The site on this target, a bacterial Pleckstrin homology domain-containing protein from Mycobacteriaceae, poses a mixed chemical problem. Greasy side chains sit beside exposed backbone and several positively charged arginines and lysines. A binder has to cover the greasy part with well-fitted apolar groups and still give the polar and charged rim something acceptable. The binder here is a 64-residue helical miniprotein, changed step by step, with each variant compared against the best design so far, which I'll call the template. Everything below, structures and outcomes alike, comes from computation, and nobody has checked any of it at the bench.

Target sequence: MAELRRDGDQLEVRLTVTEKIAGLRGNIRVPASAVAAVAVADQPLSAVAGVRAPGLHLPGRTKIGTWRHAGRKTFAVARRGVPAIRVDLVGQRYDRLVISQPDAATVAEALG

Starting binder: GPSESERDYRRVENYRYEMLEALENKDEKAFKKLAKELKDLLIKNPELQEPFPEFIESLEKMIQ

Computed backbone of the complex, before any changes:
Amino acid sequence: MAELRRDGDQLEVRLTVTEKIAGLRGNIRVPASAVAAVAVADQPLSAVAGVRAPGLHLPGRTKIGTWRHAGRKTFAVARRGVPAIRVDLVGQRYDRLVISQPDAATVAEALG
Amino acid sequence: GPSESERDYRRVENYRYEMLEALENKDEKAFKKLAKELKDLLIKNPELQEPFPEFIESLEKMIQ
């Protein structure tokens, strides 16, 4: 499964090969200083708003890739039943990351 | 034009579906062939790279 983690002064989203193909993206790295807010999204699919551009959408189950809403871009690996780390960013290609992972609460606390 | 981008985008989407199927079937040979073809498509069509700039590097690693 995808993993959002801090790597020194960077925040990295590590993707599986399947997730890279589904989202048409490689791993994502952003400066940790670009983080404006961190939260846990207990309903990760609802935290990903807007239209797919591009990515994989299995309705009610999975959203992987880029979503656009109200002029904002979200990168998601969001899976039903797996709480996600929601990260709001400033000055980056994506305005928000939403990454389902089993240790979401622990990681969000460490980032926040 | 936009219709050309839509046809080329559909080709990228078709490669995506075929590569996911190859992964599910554990067909490494088919996967690497598809990855190389998708990379070549994106290189030959720079207008398709705008949404996928980091993806070419990932494809190169997948081919190795």

On the target, V17, I21, A22 and L24 form most of the apolar surface, with T18 and K20 among them. R25, G26, N27 and R93 lie in loops, and P54, G55 and L56 in a strand. In the starting model, the binder's helix 1 lays V12, R16, M19, L20 and L23 across the site. F31 comes in from helix 2, and F55 and M62 from helix 4. The loop before helix 4 brings F52, P53 and E54 to the L24, P54, R25 and R93 side.

The first variant carried F55->V, near the start of the binder's helix 4. The modelled interface deteriorated sharply, so the template stayed as it was. F55 had rested against the target's I21, L24 and R25, while V55 could not be placed with any certainty. Valine is smaller and has no aromatic ring, so it probably covered too little of that patch.

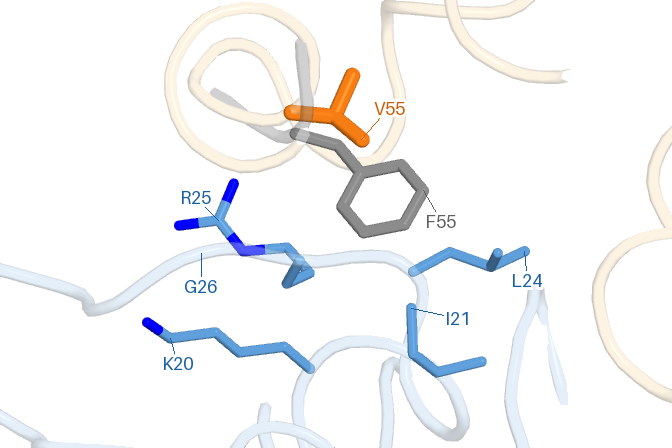
Close-up of F55->V laid onto the earlier design's pose, with the old side chain gray, the new one orange, and target residues K20, I21, L24, R25 and G26 blue. In every panel, a dashed line is a polar contact in that particular model; the text follows the consensus of the predictions, so the two can differ.

Next came S58->M, one helical turn further along helix 4. This too brought a large deterioration in the modelled interface. S58 had made only slight contact with the target's K20 and G26; M58 lay more fully against K20, and the binder's R16 side chain gained a hydrogen bond to the backbone of A22. Against that, F52 lost its contact with P54, P53 lost R93, and E54 lost its salt bridge with R25. The larger methionine may have pushed the neighbouring loop out of place.

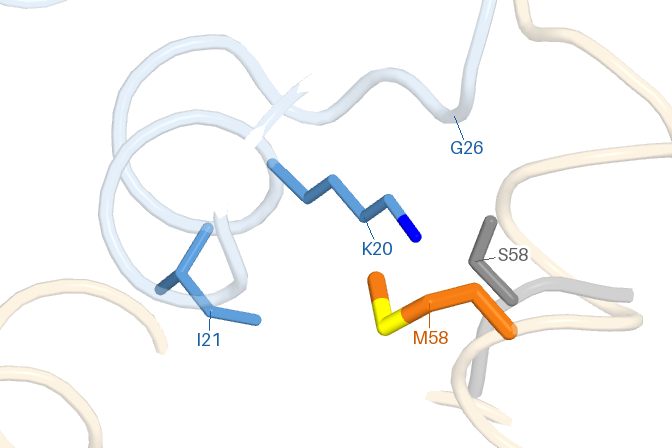
Close-up of S58->M, with the old side chain gray, the new one orange, and target residues K20, I21 and G26 blue.

In helix 1, L23->A was tried on the same template. The modelled interface deteriorated, though less severely than in the two variants above. L23 had covered the target's V17 and T18, and A23 only grazed T18. The binder's P53 also lost R93. The likely reason is size: alanine has too little side chain to fill the space leucine occupied.

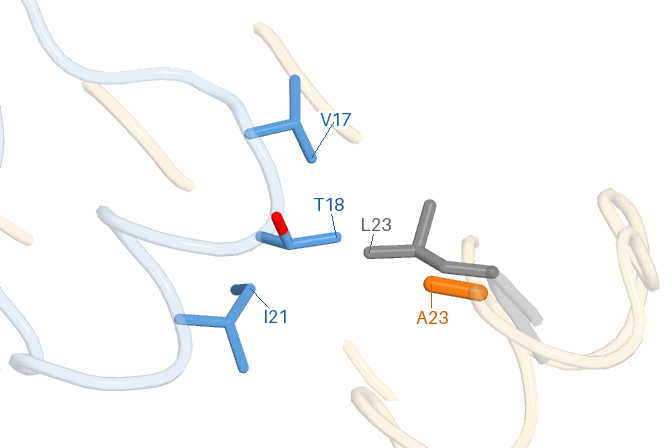
Close-up of L23->A, with the old side chain gray, the new one orange, and target residues V17, T18 and I21 blue.

Another variant combined three helix 1 changes: Y9->N, E13->D and L20->V. Its modelled interface was far worse than the template's. Y9 had touched the target's P54, E13 had been lightly in contact with R52, and L20 had sat against T18 and I21. None of the three replacements had a dependable position. All three are smaller than what they replaced, which may have cost contact, but the changes came together and the blame can't be divided.

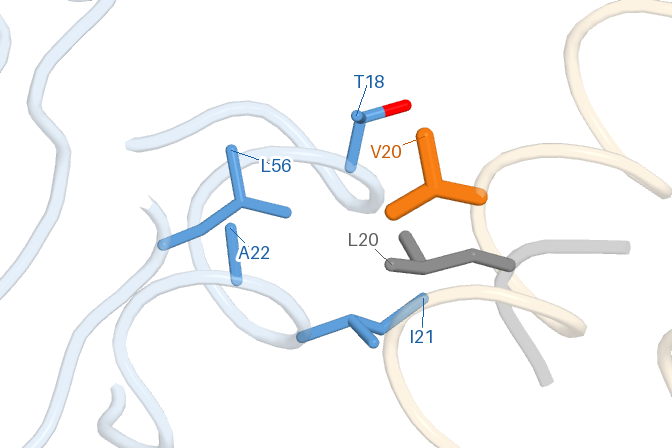
Close-up of L20->V, with the old side chain gray, the new one orange, and target residues T18, I21, A22 and L56 blue.

Position 23 came up again with L23->Q. Again the modelled interface deteriorated, by a clear but not extreme margin. Q23 swapped leucine's apolar contact with the target's V17 and T18 for a hydrogen bond to T18, and the binder's P53 picked up contact with R25. A polar side chain is probably a poor partner for V17, and the new hydrogen bond did not make up for that.

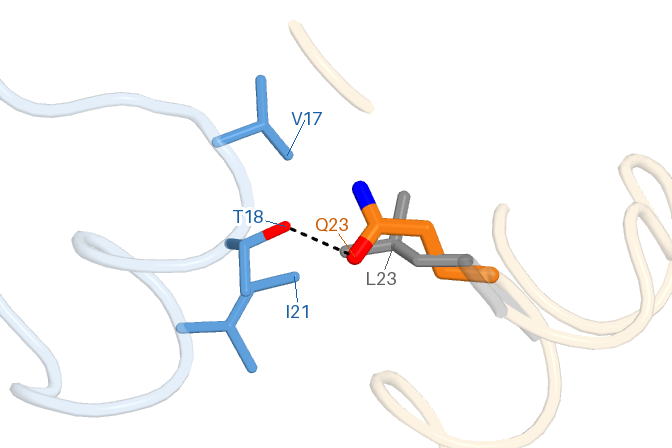
Close-up of L23->Q, with the old side chain gray, the new one orange, and target residues V17, T18 and I21 blue.

Then three changes went in at once: R16->T and L20->N in helix 1, and F52->Y in the loop. The result was a severe deterioration of the modelled interface. R16 had been a busy residue, lying along the target's I21, A22 and L24 and hydrogen-bonding through its side chain to the backbone of G55, despite sitting near the like-charged R52. L20 had covered T18 and I21, and F52 had covered L24 and P54. No replacement had a reliable placement. Putting polar asparagine where leucine met I21 plausibly hurt, but the individual shares are unknown.

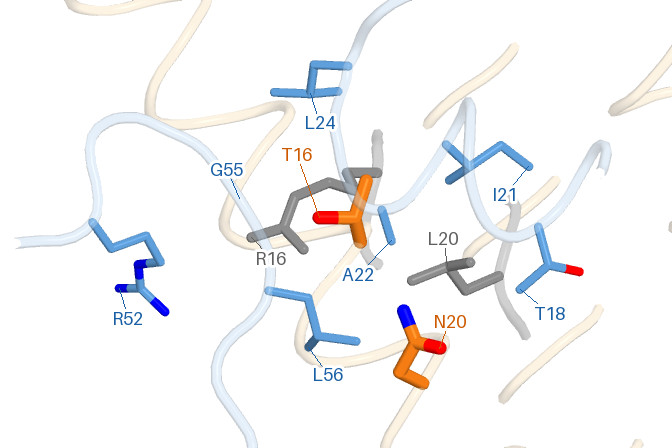
Close-up of R16->T and L20->N, with the old side chains gray, the new ones orange, and target residues T18, I21, A22, L24, R52, G55 and L56 blue.

The following variant joined E50->L, at the end of helix 3, to F55->D and S58->D in helix 4. The modelled interface fell well below the template's. E50 and S58 had made only light contacts, with the target's R93 and with K20 and G26 respectively, whereas F55 had covered I21, L24 and R25. The model gave no trustworthy position for any of the new side chains. Aspartate's charge is ill suited to I21 and L24, a likely part of the trouble, although the three changes were not separated.

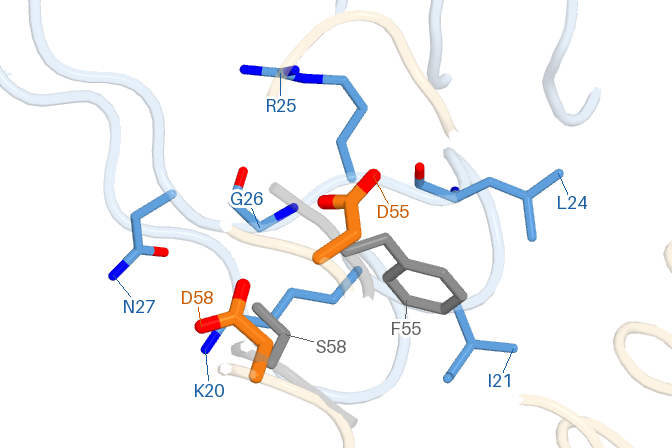
Close-up of F55->D and S58->D laid onto the earlier design's pose, with the old side chains gray, the new ones orange, and target residues K20, I21, L24, R25, G26 and N27 blue.

R16->I tested the helix 1 arginine by itself. On its own, this change made the modelled interface much worse. R16 had combined contact with the target's I21, A22 and L24 with a side-chain hydrogen bond to the backbone of G55, and I16 had no settled position. Isoleucine is apolar and cannot make that hydrogen bond, which probably mattered more than any relief from the nearby positive charge of R52.

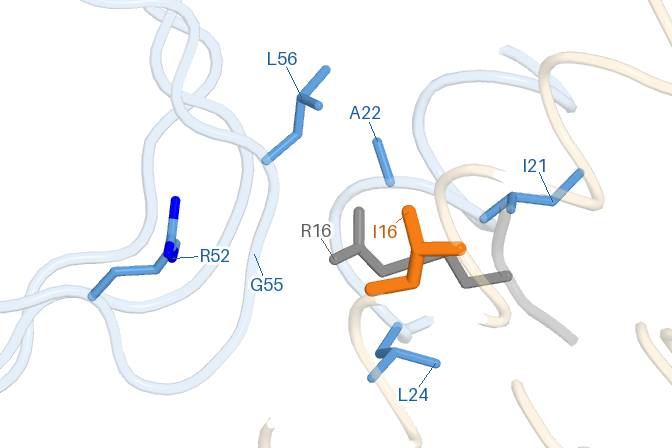
Close-up of R16->I, with the old side chain gray, the new one orange, and target residues I21, A22, L24, R52, G55 and L56 blue.

L20->W, also a single change in helix 1, put a much larger side chain against the same surface. It led to a marked deterioration of the modelled interface. L20 had fitted against the target's T18 and I21, while W20 could not be located with confidence. Tryptophan's bulk was probably too much for this spot.

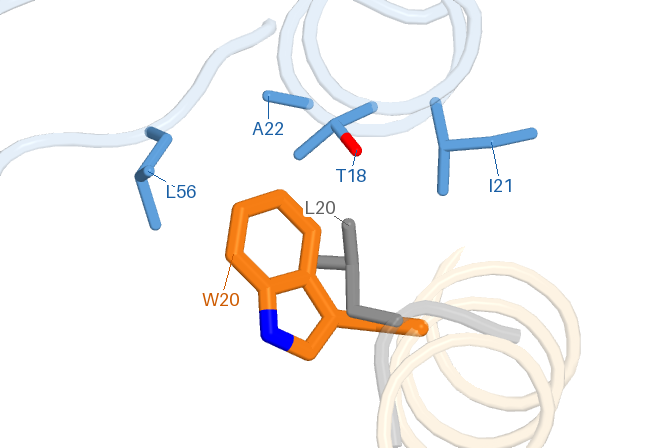
Close-up of L20->W, with the old side chain gray, the new one orange, and target residues T18, I21, A22 and L56 blue.

Three more changes were made together: V12->I and L20->F in helix 1, and F52->S in the loop. The modelled interface deteriorated, by a moderate step. I12 kept V12's contact with the target's L24, and F20 reached T18, I21 and also A22. S52, however, gave up L24 and P54 for faint contact with R25 and G26, while the binder's L23 lost T18 and P53 lost R93. Small, polar serine covers less apolar surface than phenylalanine, which may have contributed, but this set cannot show which change did the harm.

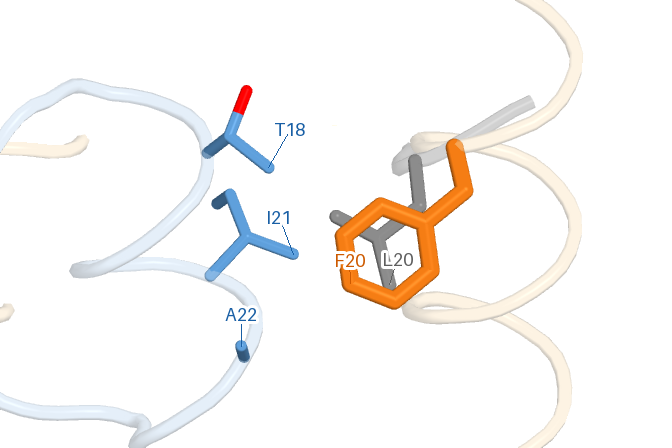
Close-up of L20->F, with the old side chain gray, the new one orange, and target residues T18, I21 and A22 blue.

The next trio was R16->K in helix 1, F31->D in helix 2 and E54->M in the loop. Together they made the modelled interface drastically worse. The template's R16 contacts were those described above, F31 had covered the target's V17 and I21, and E54 had formed salt bridges with R25 and R93. All three new side chains were left without a firm position. A charged aspartate facing V17 and I21 is an obvious suspect, but lysine and methionine changed at the same time.

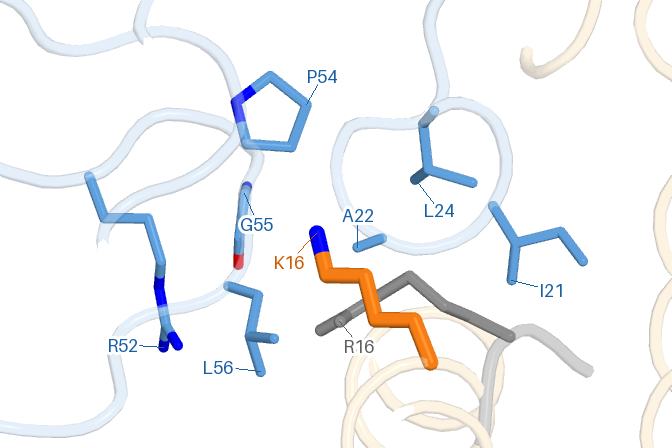
Close-up of R16->K, with the old side chain gray, the new one orange, and target residues I21, A22, L24, R52, P54, G55 and L56 blue.

F31->Y isolated a gentler change in helix 2. The modelled interface still deteriorated, by a plain margin. Y31 touched the same target residues as F31 had, V17 and I21, so the contacts do not explain the loss. Tyrosine's added hydroxyl may be unwelcome beside two apolar residues.

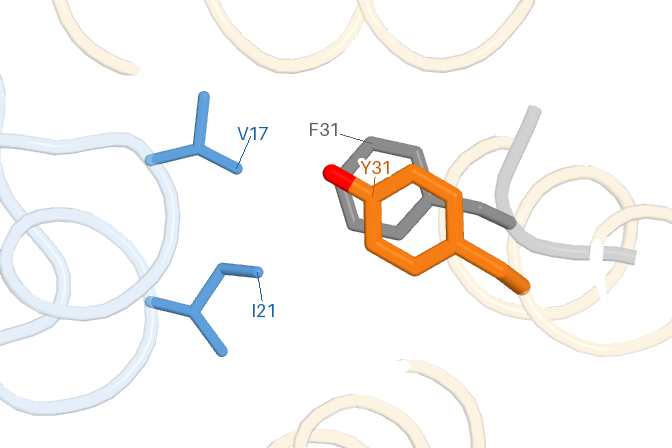
Close-up of F31->Y, with the old side chain gray, the new one orange, and target residues V17 and I21 blue.

R16->F returned to the helix 1 arginine with a large aromatic. The modelled interface deteriorated badly. The arginine's contacts with the target's I21, A22 and L24 and its hydrogen bond to the G55 backbone gave way to a side chain with no clear position. As with isoleucine, phenylalanine offers no side-chain hydrogen bond, so greasy bulk alone seems not to replace arginine.

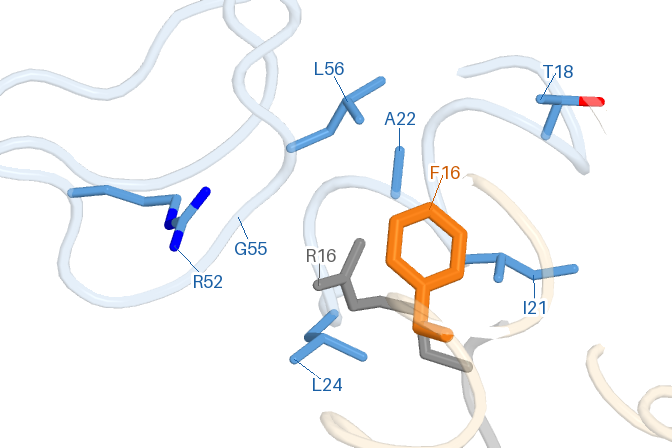
Close-up of R16->F, with the old side chain gray, the new one orange, and target residues T18, I21, A22, L24, R52, G55 and L56 blue.

Another three-part variant carried E24->K in helix 1, with F52->Y and E54->S in the loop. This time the modelled interface improved, by a plain margin, and the variant became the new template. Its contacts do not explain why. Residue 24 had no lasting contact with the target before or after. Y52 lost F52's hold on L24 and P54, and S54 gave up the salt bridges with R25 and R93 for a light touch on G26 and N27. The gain belongs to the set, not to any one member.

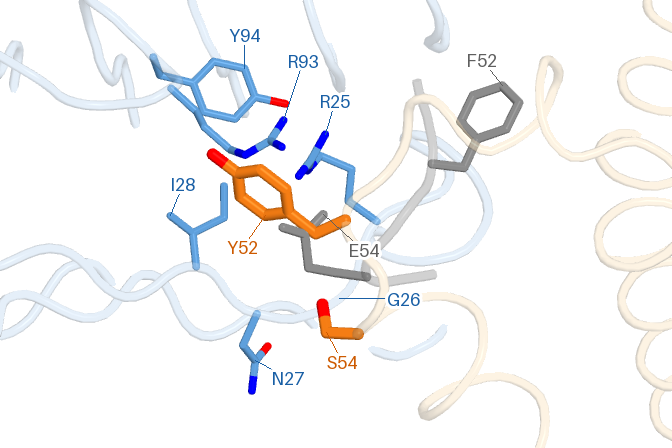
Close-up of F52->Y and E54->S with the old binder laid onto the new pose, old side chains gray, new ones orange, and target residues R25, G26, N27, I28, R93 and Y94 blue.

On that new template, P51->N altered the end of helix 3, just before the loop. The modelled interface improved greatly, and this variant became the template in turn. P51 had rested against the target's R25, whereas N51 made only slight contact with L24. The gains appeared around it: the binder's L20 reached A22, S54 settled against G26, and the backbones of P53 and G26 formed a hydrogen bond. The benefit therefore seems to come from how the neighbours settled, more than from asparagine's own contacts.

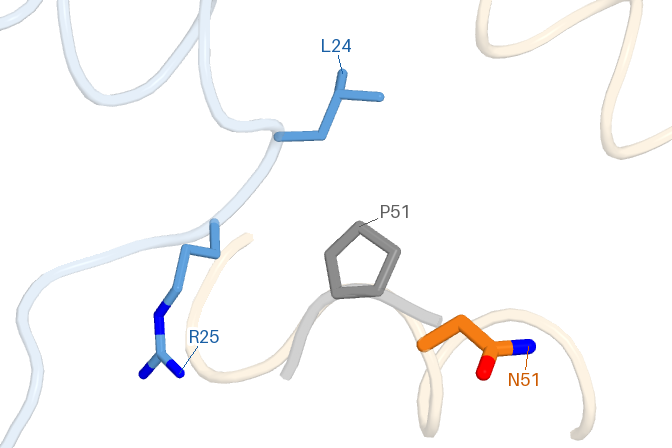
Close-up of P51->N, with the old side chain gray, the new one orange, and target residues L24 and R25 blue.

F55->Y revisited helix 4 in this improved setting. The modelled interface deteriorated, clearly though not drastically. Y55 kept the target's L24 and R25, added K20 and a side-chain hydrogen bond to K20's backbone, but lost I21. The binder's L23 picked up I21, while F31 lost V17, the backbone of E50 lost its hydrogen bond to R93, and P53 lost its bond with G26. Tyrosine's more polar ring may suit I21 less well, and its new hydrogen bond did not offset the other losses.

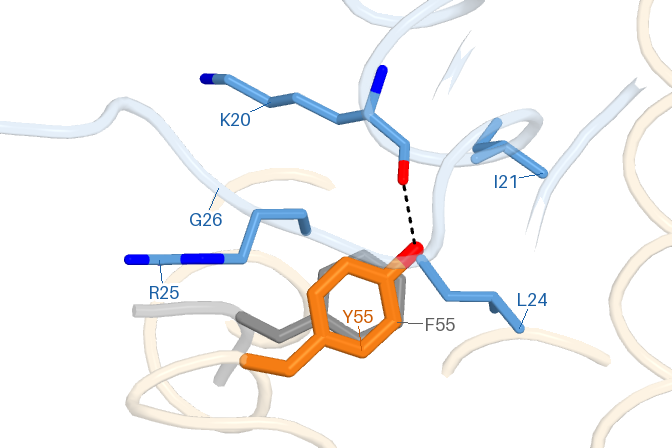
Close-up of F55->Y, with the old side chain gray, the new one orange, and target residues K20, I21, L24, R25 and G26 blue.

M62->L, towards the end of helix 4, replaced one apolar side chain with another. The modelled interface was essentially unchanged, and the template kept its methionine. M62 had touched the target's V17, K20 and I21, and L62 kept only V17. The similar apolar character of the two may explain why so little changed despite the narrower contact.

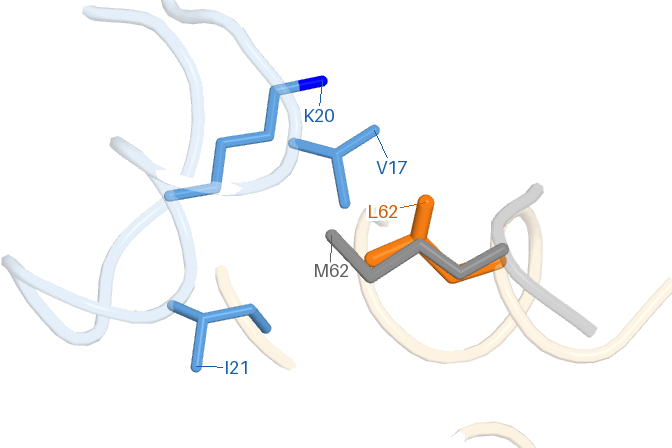
Close-up of M62->L, with the old side chain gray, the new one orange, and target residues V17, K20 and I21 blue.

The best design overall is therefore the template that carries E24->K, F52->Y, E54->S and P51->N, and its modelled interface is much improved over the starting one.

Final binder: GPSESERDYRRVENYRYEMLEALKNKDEKAFKKLAKELKDLLIKNPELQENYPSFIESLEKMIQ

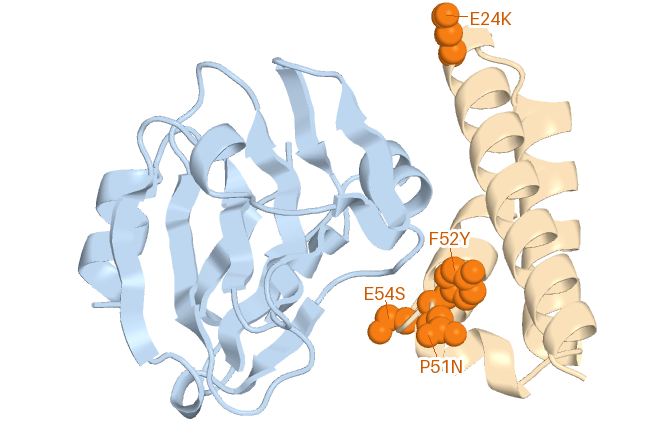
The whole final complex, with the target pale blue, the binder pale orange, and the side chains that differ from the start shown as orange spheres.

So what does this target want from a binder? The predictions favor an apolar core facing V17, T18, I21, A22 and L24. Leucine is preferred at binder position 23, where both alanine and glutamine cost something. Leucine also looks best at 20: tryptophan alone was much worse there, though valine, asparagine and phenylalanine were only tried alongside other changes. Phenylalanine is favored at 31 and 55, where even tyrosine was worse, and at 55 valine was worse still. Position 62 is more forgiving, accepting methionine or leucine. V12 and M19 also contribute apolar contact in the final model, but neither was tested alone.

Position 16 calls for arginine, which pairs apolar contact with a hydrogen bond to the G55 backbone. Isoleucine and phenylalanine each failed there in the model, while threonine and lysine were never isolated. At 58, the predictions favor keeping the small serine over methionine.

The loop is where improvement was found. Asparagine at 51 has the clearest support. Tyrosine at 52 and serine at 54 came with lysine at 24, so their separate worth is unknown, but the set does suggest that salt bridges to R25 and R93 are not essential. The things to avoid are shrinking or adding polarity to the apolar core, forcing excess bulk in at 20 or 58, and assuming that one new hydrogen bond will pay for lost fit.